# Nanobody design against a fungal DUF423-domain protein

The starting design was a nanobody (VHH) modelled against a DUF423-domain-containing protein from Fungi incertae sedis.

Target sequence: MDLSKVPAWRYGCILGASGVFLGAYGAHGLAKLVNNDAVKLANWRTAYQFQFFAALTLLAIGLGHEKLRRPQLASNLVLAGAIGFSGSIYALTLKPKLGRYIGPVTPLGGLSMAAGFLTMLL

Starting nanobody: QVQLQESGGGLVQPGGSLRLSCAASGRILLTLSGSWFRQAPGKEREFVATAYTLGGLLFYADSVQGRFTVSRDNAKNTVYLQMNSLKPEDTAVYYCAIFAADSGGHLGLYWGQGTQVTVSS

Predicted structure:
């Protein structure tokens, strides 16, 4: 089995690598941009932490996809959830005005990630 | 049915403080976020602050950053807005919005009636 051809594995690698760069930015570039605002820095940290959780989950789905009933559904829910949850947090941190438009996206992203985990149980 | 009751508004001098409360009642299974918006006369409603349940995330509009603090009491299904260093431009009707699942599992965004905050000498 060539894991590089498994979609969930590829998504996990991409989210993991990009998470490292986003985390590095949060520690240095973002701190300067937001004048060391502790709330914004903490929000950013949460976003890339959950991105890493999703990345690891996607890698695990890739490794075990032949043993899962619905591996594509699980990976799609986890991926979409991470983009919605972490992506919206990154966006809101950089442009707080978006809060009037994308407020529910963050919690819906979290629910999508949870649903992805549950599809692997059921 | 989920219902919201806002309180804590009033008249205050510039530099003063107020604490707004928004209590949700009804059959709530899970509160996902609590948010505050405000609307001044003749202007569009604008985002003020939000607190998300997952991750303890807090977001603020640039105009209130550092002066306002949003918080939640999950046991009471209540969202708070502590407003410090108030300015005349903060004068508005403040609305609470709660994104929640009711006891039947239905997701909904619920709004309060609003509470007037006036900052004037």
């Amino acid at each position: 089995m060539d894991l590089s051809k498994v979609p969930a594995w590829r998504y996990g690698c991409i989210l993991g690598a990009s998470g490292v760069f986003l985390g590095a930015y949060g520690a240095h570039g973002l701190a300067k941009l937001v004048n060391n605002d502790a709330v914004k820095l903490a929000n950013w940290r949460t976003a890339y932490q959950f991105q890493f959780f999703a990345a690891l989950t996607l890698l695990a789905i890739g490794l075990g996809h032949e043993k899962l009933r619905r591996p594509q559904l699980a990976s799609n829910l986890v991926l979409a959830g991470a983009i919605g949850f972490s992506g919206s947090i990154y966006a809101l941190t950089l442009k707080p005005k978006l809060g009037r438009y994308i407020g529910p996206v963050t919690p819906l992203g979290g629910l999508s990630m949870a649903a992805g985990f549950l599809t692997m149980l059921l | 049915q989920v219902q919201l009751q806002e309180s804590g508004g009033g008249l205050v001098q510039p530099g003063g403080s107020l604490r707004l409360s928004c209590a949700a009642s009804g059959r709530i299974l899970l509160t996902l976020s609590g948010s505050w918006f405000r609307q001044a006369p003749g202007k569009e409603r604008e985002f003020v602050a939000t607190a998300y349940t997952l991750g303890g995330l807090l977001f603020y509009a640039d105009s209130v950053q550092g002066r306002f603090t949003v918080s939640r009491d999950n046991a009471k299904n209540t969202v708070y807005l502590q407003m410090n260093s108030l300015k005349p431009e903060d004068t508005a009707v403040y609305y609470c919005a709660i994104f929640a699942a009711d006891s039947g599992g239905h997701l909904g965004l619920y709004w309060g009636q609003g509470t007037q905050v006036t900052v004037s000498s």

Residues are numbered sequentially along each chain, without an antibody numbering scheme. The nanobody sat on a largely helical, hydrophobic surface. Its CDR2 residues Tyr52, Leu54, Leu57 and Phe59 covered a patch that included target Phe50, Phe85, Ile89 and Leu92. Leu32 of CDR1 and Phe99 and Leu107 of CDR3 lay along the target stretch from Pro104 to Leu111. Framework residues Glu44 and Asp62 formed salt bridges with target Arg100 and Lys40, respectively.

All structures and binding effects here were computed, and would need confirming by experiment. Each variant was compared with the parent sequence, meaning the best design up to that point.

## 1. Leu32Lys

Leu32Lys in CDR1 was predicted to diminish binding sharply. The leucine had rested against target Pro107, whereas the lysine variant could not be placed reliably on the target. A charge may have been unwelcome beside that nonpolar ring, though the change in shape could also have mattered.

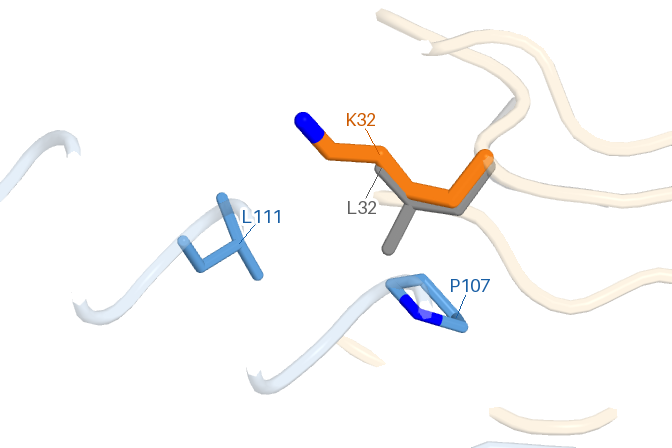
Leu32Lys beside target Pro107 and Leu111, with the old side chain in gray, the new one in orange and target residues in blue. Each close-up shows one of several predicted models, with close polar atoms joined by dashes; the text counts only contacts that most of the models share.

## 2. Leu57Gly

Leu57Gly in CDR2 gave a predicted loss. Leucine had contacted target Asn43, Thr46, Phe85 and Ile89, while glycine only grazed Asn43. Binder Leu54 also lost contact with target Phe85, suggesting that removing the side chain loosened the neighboring part of the loop.

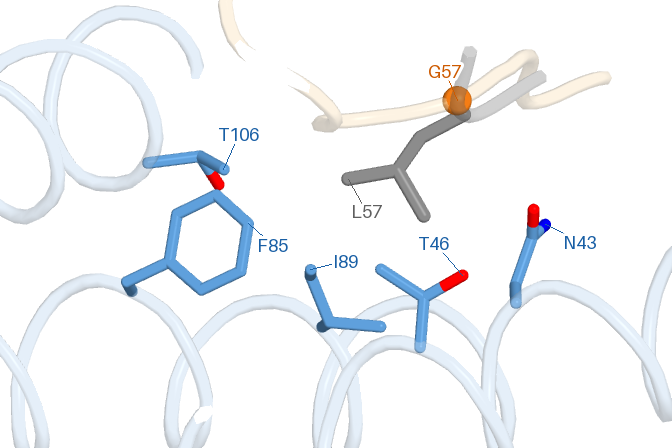
Leu57Gly near target Asn43, Thr46, Phe85 and Ile89.

## 3. Leu57Pro

With Leu57Pro, predicted binding was reduced. Of the leucine's target partners, proline kept only Ile89. Binder Leu32 picked up target Leu111, but binder Leu54 again came away from Phe85, so thinner packing around CDR2 was a plausible cause.

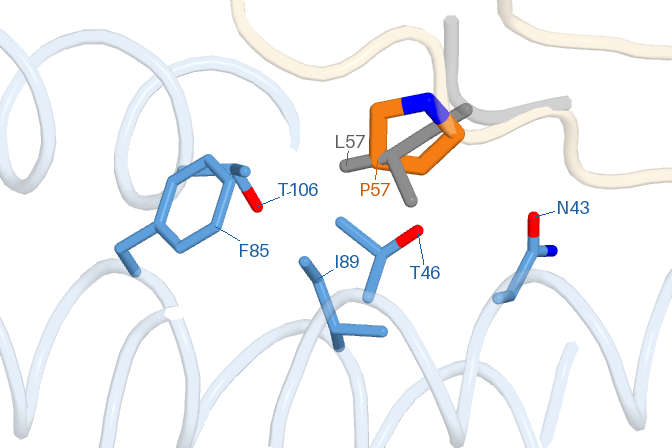
Leu57Pro near target Asn43, Thr46, Phe85 and Ile89.

## 4. Phe59Ile

Phe59Ile in CDR2 was predicted to boost binding. Phenylalanine had touched target Asn43, Ile89 and Leu92. Isoleucine retained only Leu92, which binder Tyr52 now reached as well. The smaller side chain may have let the loop settle more closely around that leucine. The mutation entered the parent sequence.

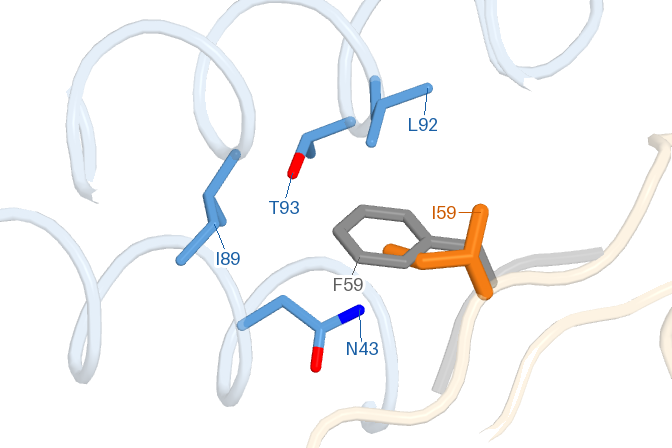
Phe59Ile near target Asn43, Ile89 and Leu92.

## 5. Tyr52Phe

Tyr52Phe in CDR2 brought a predicted loss. The ring still met target Leu92, Thr106 and Pro107, but both the packing against Gly103 and the hydrogen bond to its backbone disappeared. The tyrosine hydroxyl probably anchored the ring there, and a new contact between binder Gln65 and target Asp37 did not compensate.

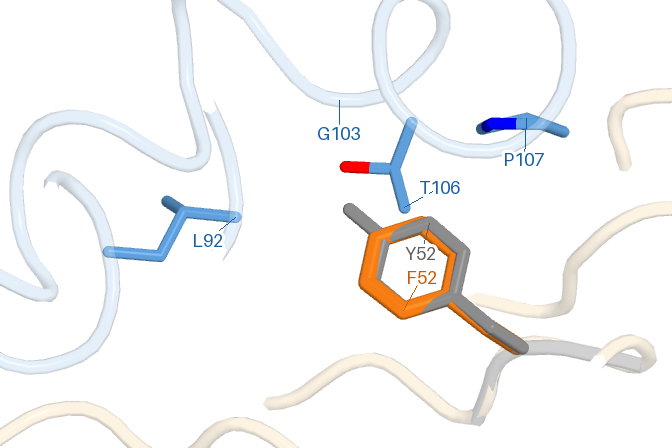
Tyr52Phe among target Leu92, Gly103, Thr106 and Pro107.

## 6. Phe99Ile

Predicted binding was reduced by Phe99Ile in CDR3. The aromatic ring had spanned target Pro104, Pro107 and Leu108, while isoleucine reached only Pro104. Proline rings stack well against aromatic faces, which may explain why a smaller aliphatic group served less well.

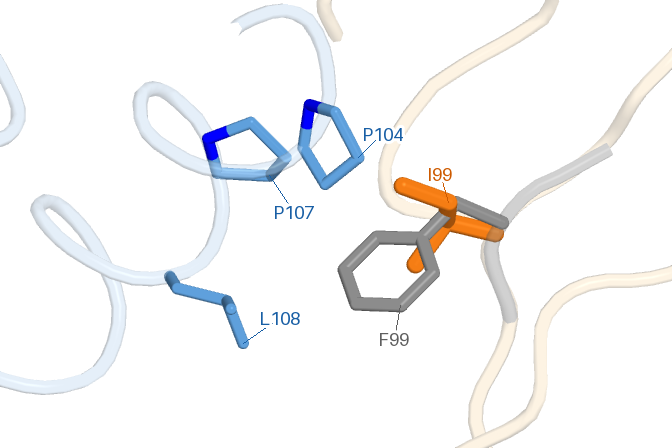
Phe99Ile beside target Pro104, Pro107 and Leu108.

## 7. Leu54Ile

Leu54Ile in CDR2 gave a predicted gain. The side chain stayed on target Phe85 and exchanged Phe50 for Gly110. Glycine leaves a shallow hollow on a helix surface, and isoleucine's branching may have suited it better. The parent sequence now carried Leu54Ile + Phe59Ile.

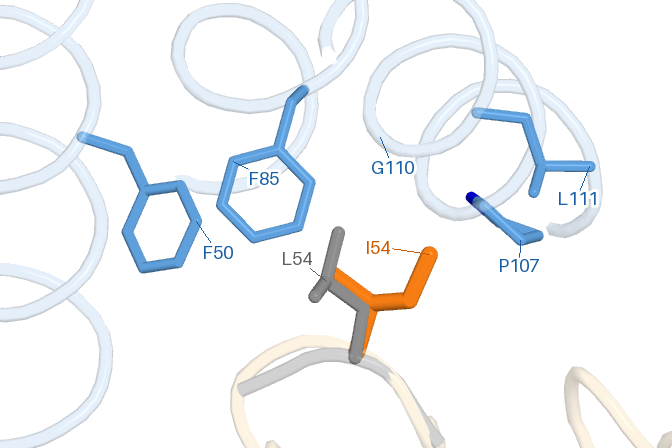
Leu54Ile near target Phe50, Phe85 and Gly110.

## 8. Tyr52Lys

Tyr52Lys caused a large predicted loss, and no dependable binding arrangement emerged. Tyrosine had nestled among target Leu92, Gly103, Thr106 and Pro107 while hydrogen bonding to the Gly103 backbone. A flexible, charged chain was probably a poor substitute for its ring in this mostly nonpolar setting.

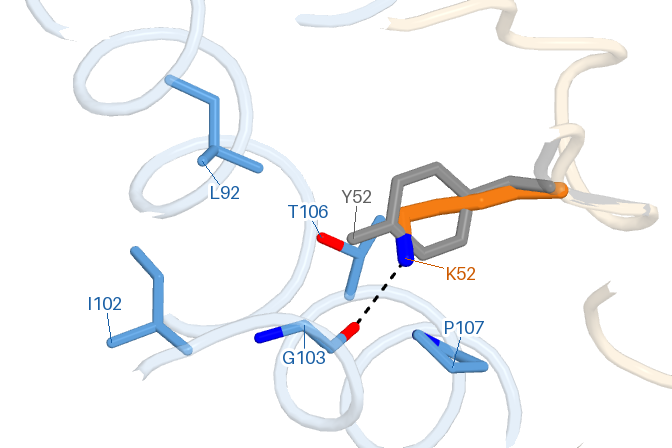
Tyr52Lys among target Leu92, Gly103, Thr106 and Pro107.

## 9. Leu107Arg

Leu107Arg in CDR3 was predicted to diminish binding. The binder's leucine had sat against target Leu111, whereas arginine only brushed Leu108 and Leu111, neither of which could pair with its charge. Binder Tyr60 and Gln65 gained contacts with target Val39 and Asp37, respectively, apparently too little to offset the weaker hydrophobic packing.

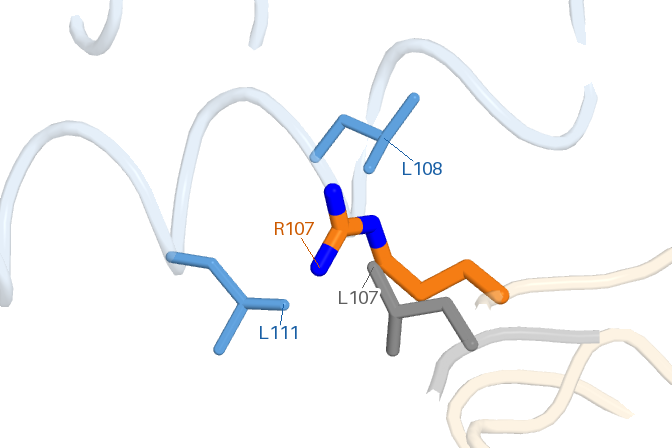
Leu107Arg beside target Leu108 and Leu111.

## 10. Leu57Gln

Leu57Gln left predicted binding essentially unchanged. Glutamine kept the contacts with target Asn43, Phe85 and Ile89 but dropped Thr46, and binder Leu107 slipped off target Leu111. This partly polar site seemed able to accept an amide of similar size. The parent sequence was retained.

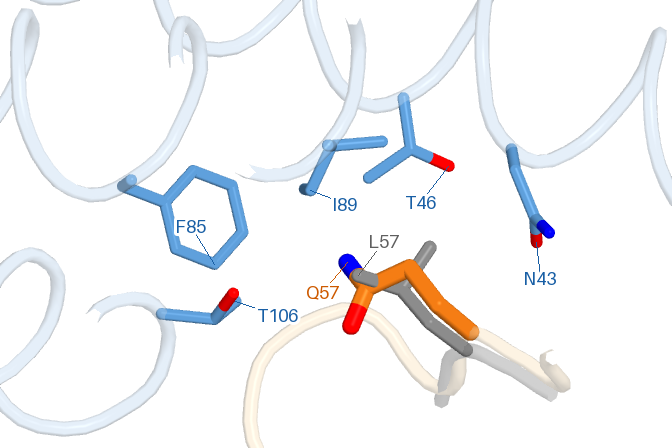
Leu57Gln near target Asn43, Thr46, Phe85 and Ile89.

## 11. Leu32Ile

For Leu32Ile, predicted binding was greatly reduced. Leucine had contacted target Pro107 and Leu111 in the parent sequence, but its isomer yielded no trustworthy model of the complex. Hydrophobicity alone was evidently insufficient, and branching next to the backbone may have disturbed the fit or the shape of CDR1.

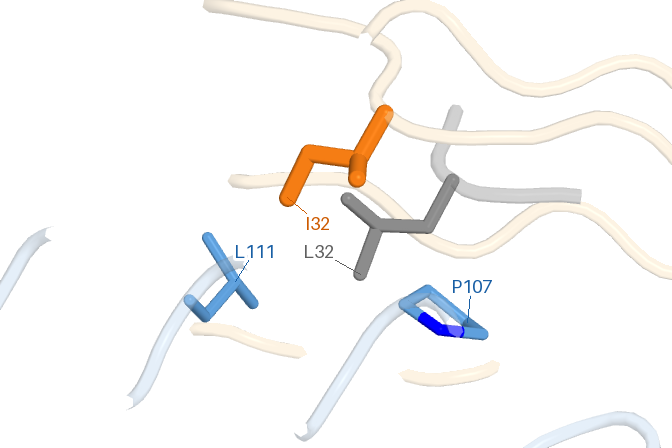
Leu32Ile beside target Pro107 and Leu111.

## 12. Ile59Val

Ile59Val made no appreciable difference to predicted binding. Valine met target Leu92 as isoleucine had, and binder Gln65 gained packing against target Asp37. A compact branched side chain appeared to be enough here. Isoleucine stayed in the parent sequence.

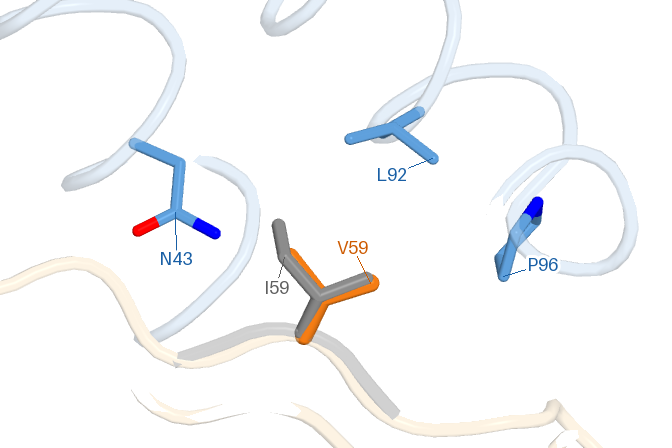
Ile59Val near target Asn43, Leu92 and Pro96.

## 13. Leu57Pro

Leu57Pro, now made alongside Leu54Ile + Phe59Ile, was predicted to boost binding. Proline gave up target Thr46 and Phe85 but held Asn43 and Ile89. Binder Ile54 remained on target Phe85 and added Phe50, whereas Leu54 had lost Phe85 in variant 3.

The reversal suggested that proline's backbone constraint suited the altered loop, although the separate roles of the two isoleucines were not resolved. The mutation joined the parent sequence.

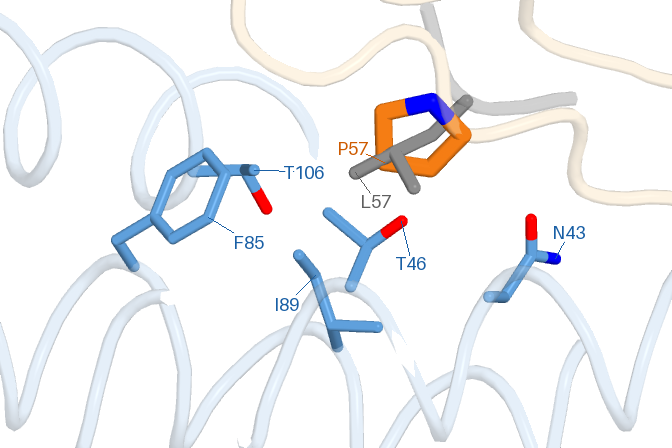
Leu57Pro near target Asn43, Thr46, Phe85 and Ile89.

## 14. Ile54Met

Ile54Met led to a large predicted loss. Isoleucine had fitted against target Phe50, Phe85 and Gly110, but methionine made no lasting contact with the target. Binder Tyr52 also lost its packing on target Leu92 and Gly103. The longer, unbranched chain may have failed to seat and so displaced its neighbor.

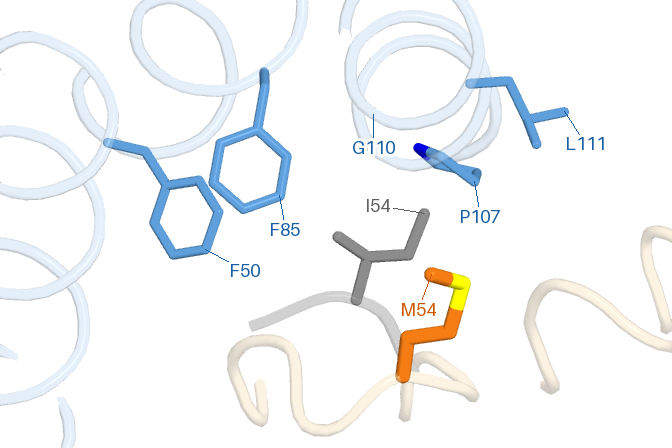
Ile54Met near target Phe50, Phe85 and Gly110.

## 15. Gly55Thr

Gly55Thr in CDR2 was predicted to diminish binding substantially. Glycine had only skimmed target Thr46, Phe50 and Phe85. Threonine pressed against Phe50, while binder Tyr52 gained Phe85 but lost Leu92 and Gly103, including the backbone hydrogen bond. The loop probably needed glycine's small size or backbone freedom to hold the tyrosine in place.

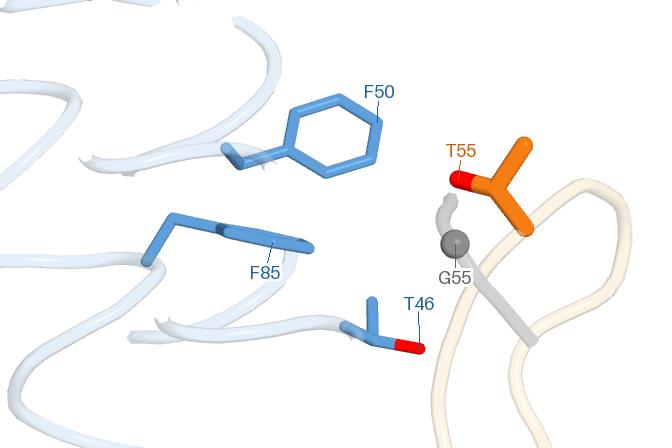
Gly55Thr near target Thr46, Phe50 and Phe85.

## 16. Tyr52Leu

With Tyr52Leu, predicted binding fell steeply. Leucine still touched target Leu92, Gly103 and Thr106, but lost Pro107 and the hydrogen bond. Binder Thr53 took over Pro107, while binder Ile54 left target Phe50 and Phe85, and binder Phe47 lost target Arg100. These scattered changes suggested that the tyrosine helped position much of the interface.

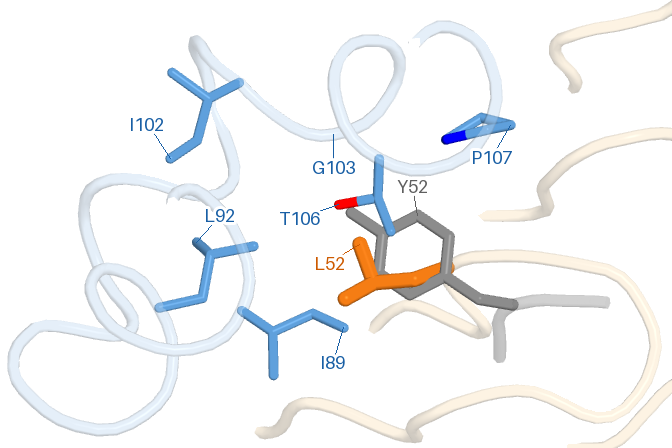
Tyr52Leu among target Leu92, Gly103, Thr106 and Pro107.

## 17. Leu32Val

Leu32Val produced a large predicted loss. Leucine had leaned on target Pro107, and with valine the binding mode became uncertain. Valine is shorter and, like isoleucine, branches next to the backbone. Leucine's particular shape seemed important, although its modest contact with the target did not explain so large an effect.

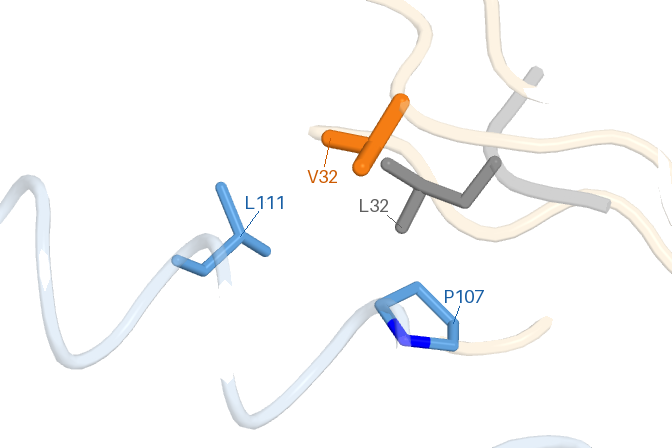
Leu32Val beside target Pro107 and Leu111.

## The resulting design

The best design carried Leu54Ile + Leu57Pro + Phe59Ile, all in CDR2. Its interface was modelled with confidence, and predicted binding was greatly improved over the start.

Final nanobody: QVQLQESGGGLVQPGGSLRLSCAASGRILLTLSGSWFRQAPGKEREFVATAYTIGGPLIYADSVQGRFTVSRDNAKNTVYLQMNSLKPEDTAVYYCAIFAADSGGHLGLYWGQGTQVTVSS

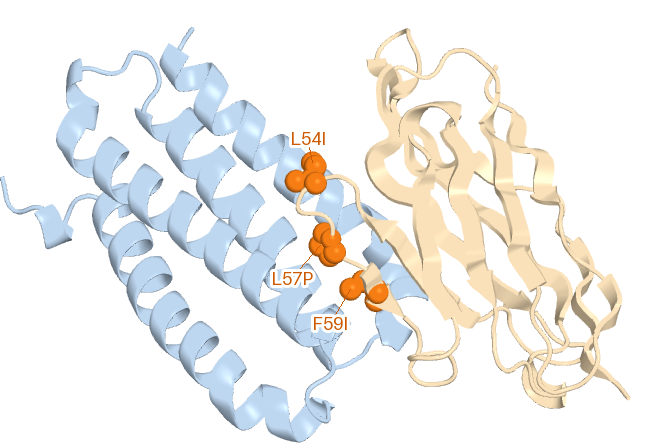
The whole final complex, with the target in pale blue, the binder in pale orange and the side chains changed from the start as orange spheres.

## What the target wants from a binder

The predictions favored a closely fitted, mostly hydrophobic interface built around binder Tyr52, with its ring among target Leu92, Thr106 and Pro107 and a hydrogen bond to the Gly103 backbone. Elsewhere in CDR2, they favored Ile54 against target Phe50, Phe85 and Gly110, glycine at 55, and isoleucine or valine at 59 against target Leu92. Binder position 57 depended on context: glutamine could replace leucine, and proline helped only once Ile54 and Ile59 were present.

The target stretch from Pro104 to Leu111 was best served by binder Leu32, aromatic Phe99 and nonpolar Leu107. The framework salt bridges to target Arg100 and Lys40 persisted in the final model, but their contribution was not tested.

The predictions argued against positive charges at binder positions 32, 52 and 107, methionine at 54, threonine at 55 and glycine at 57. Even conservative swaps, such as isoleucine or valine for Leu32 and phenylalanine for Tyr52, carried a predicted cost.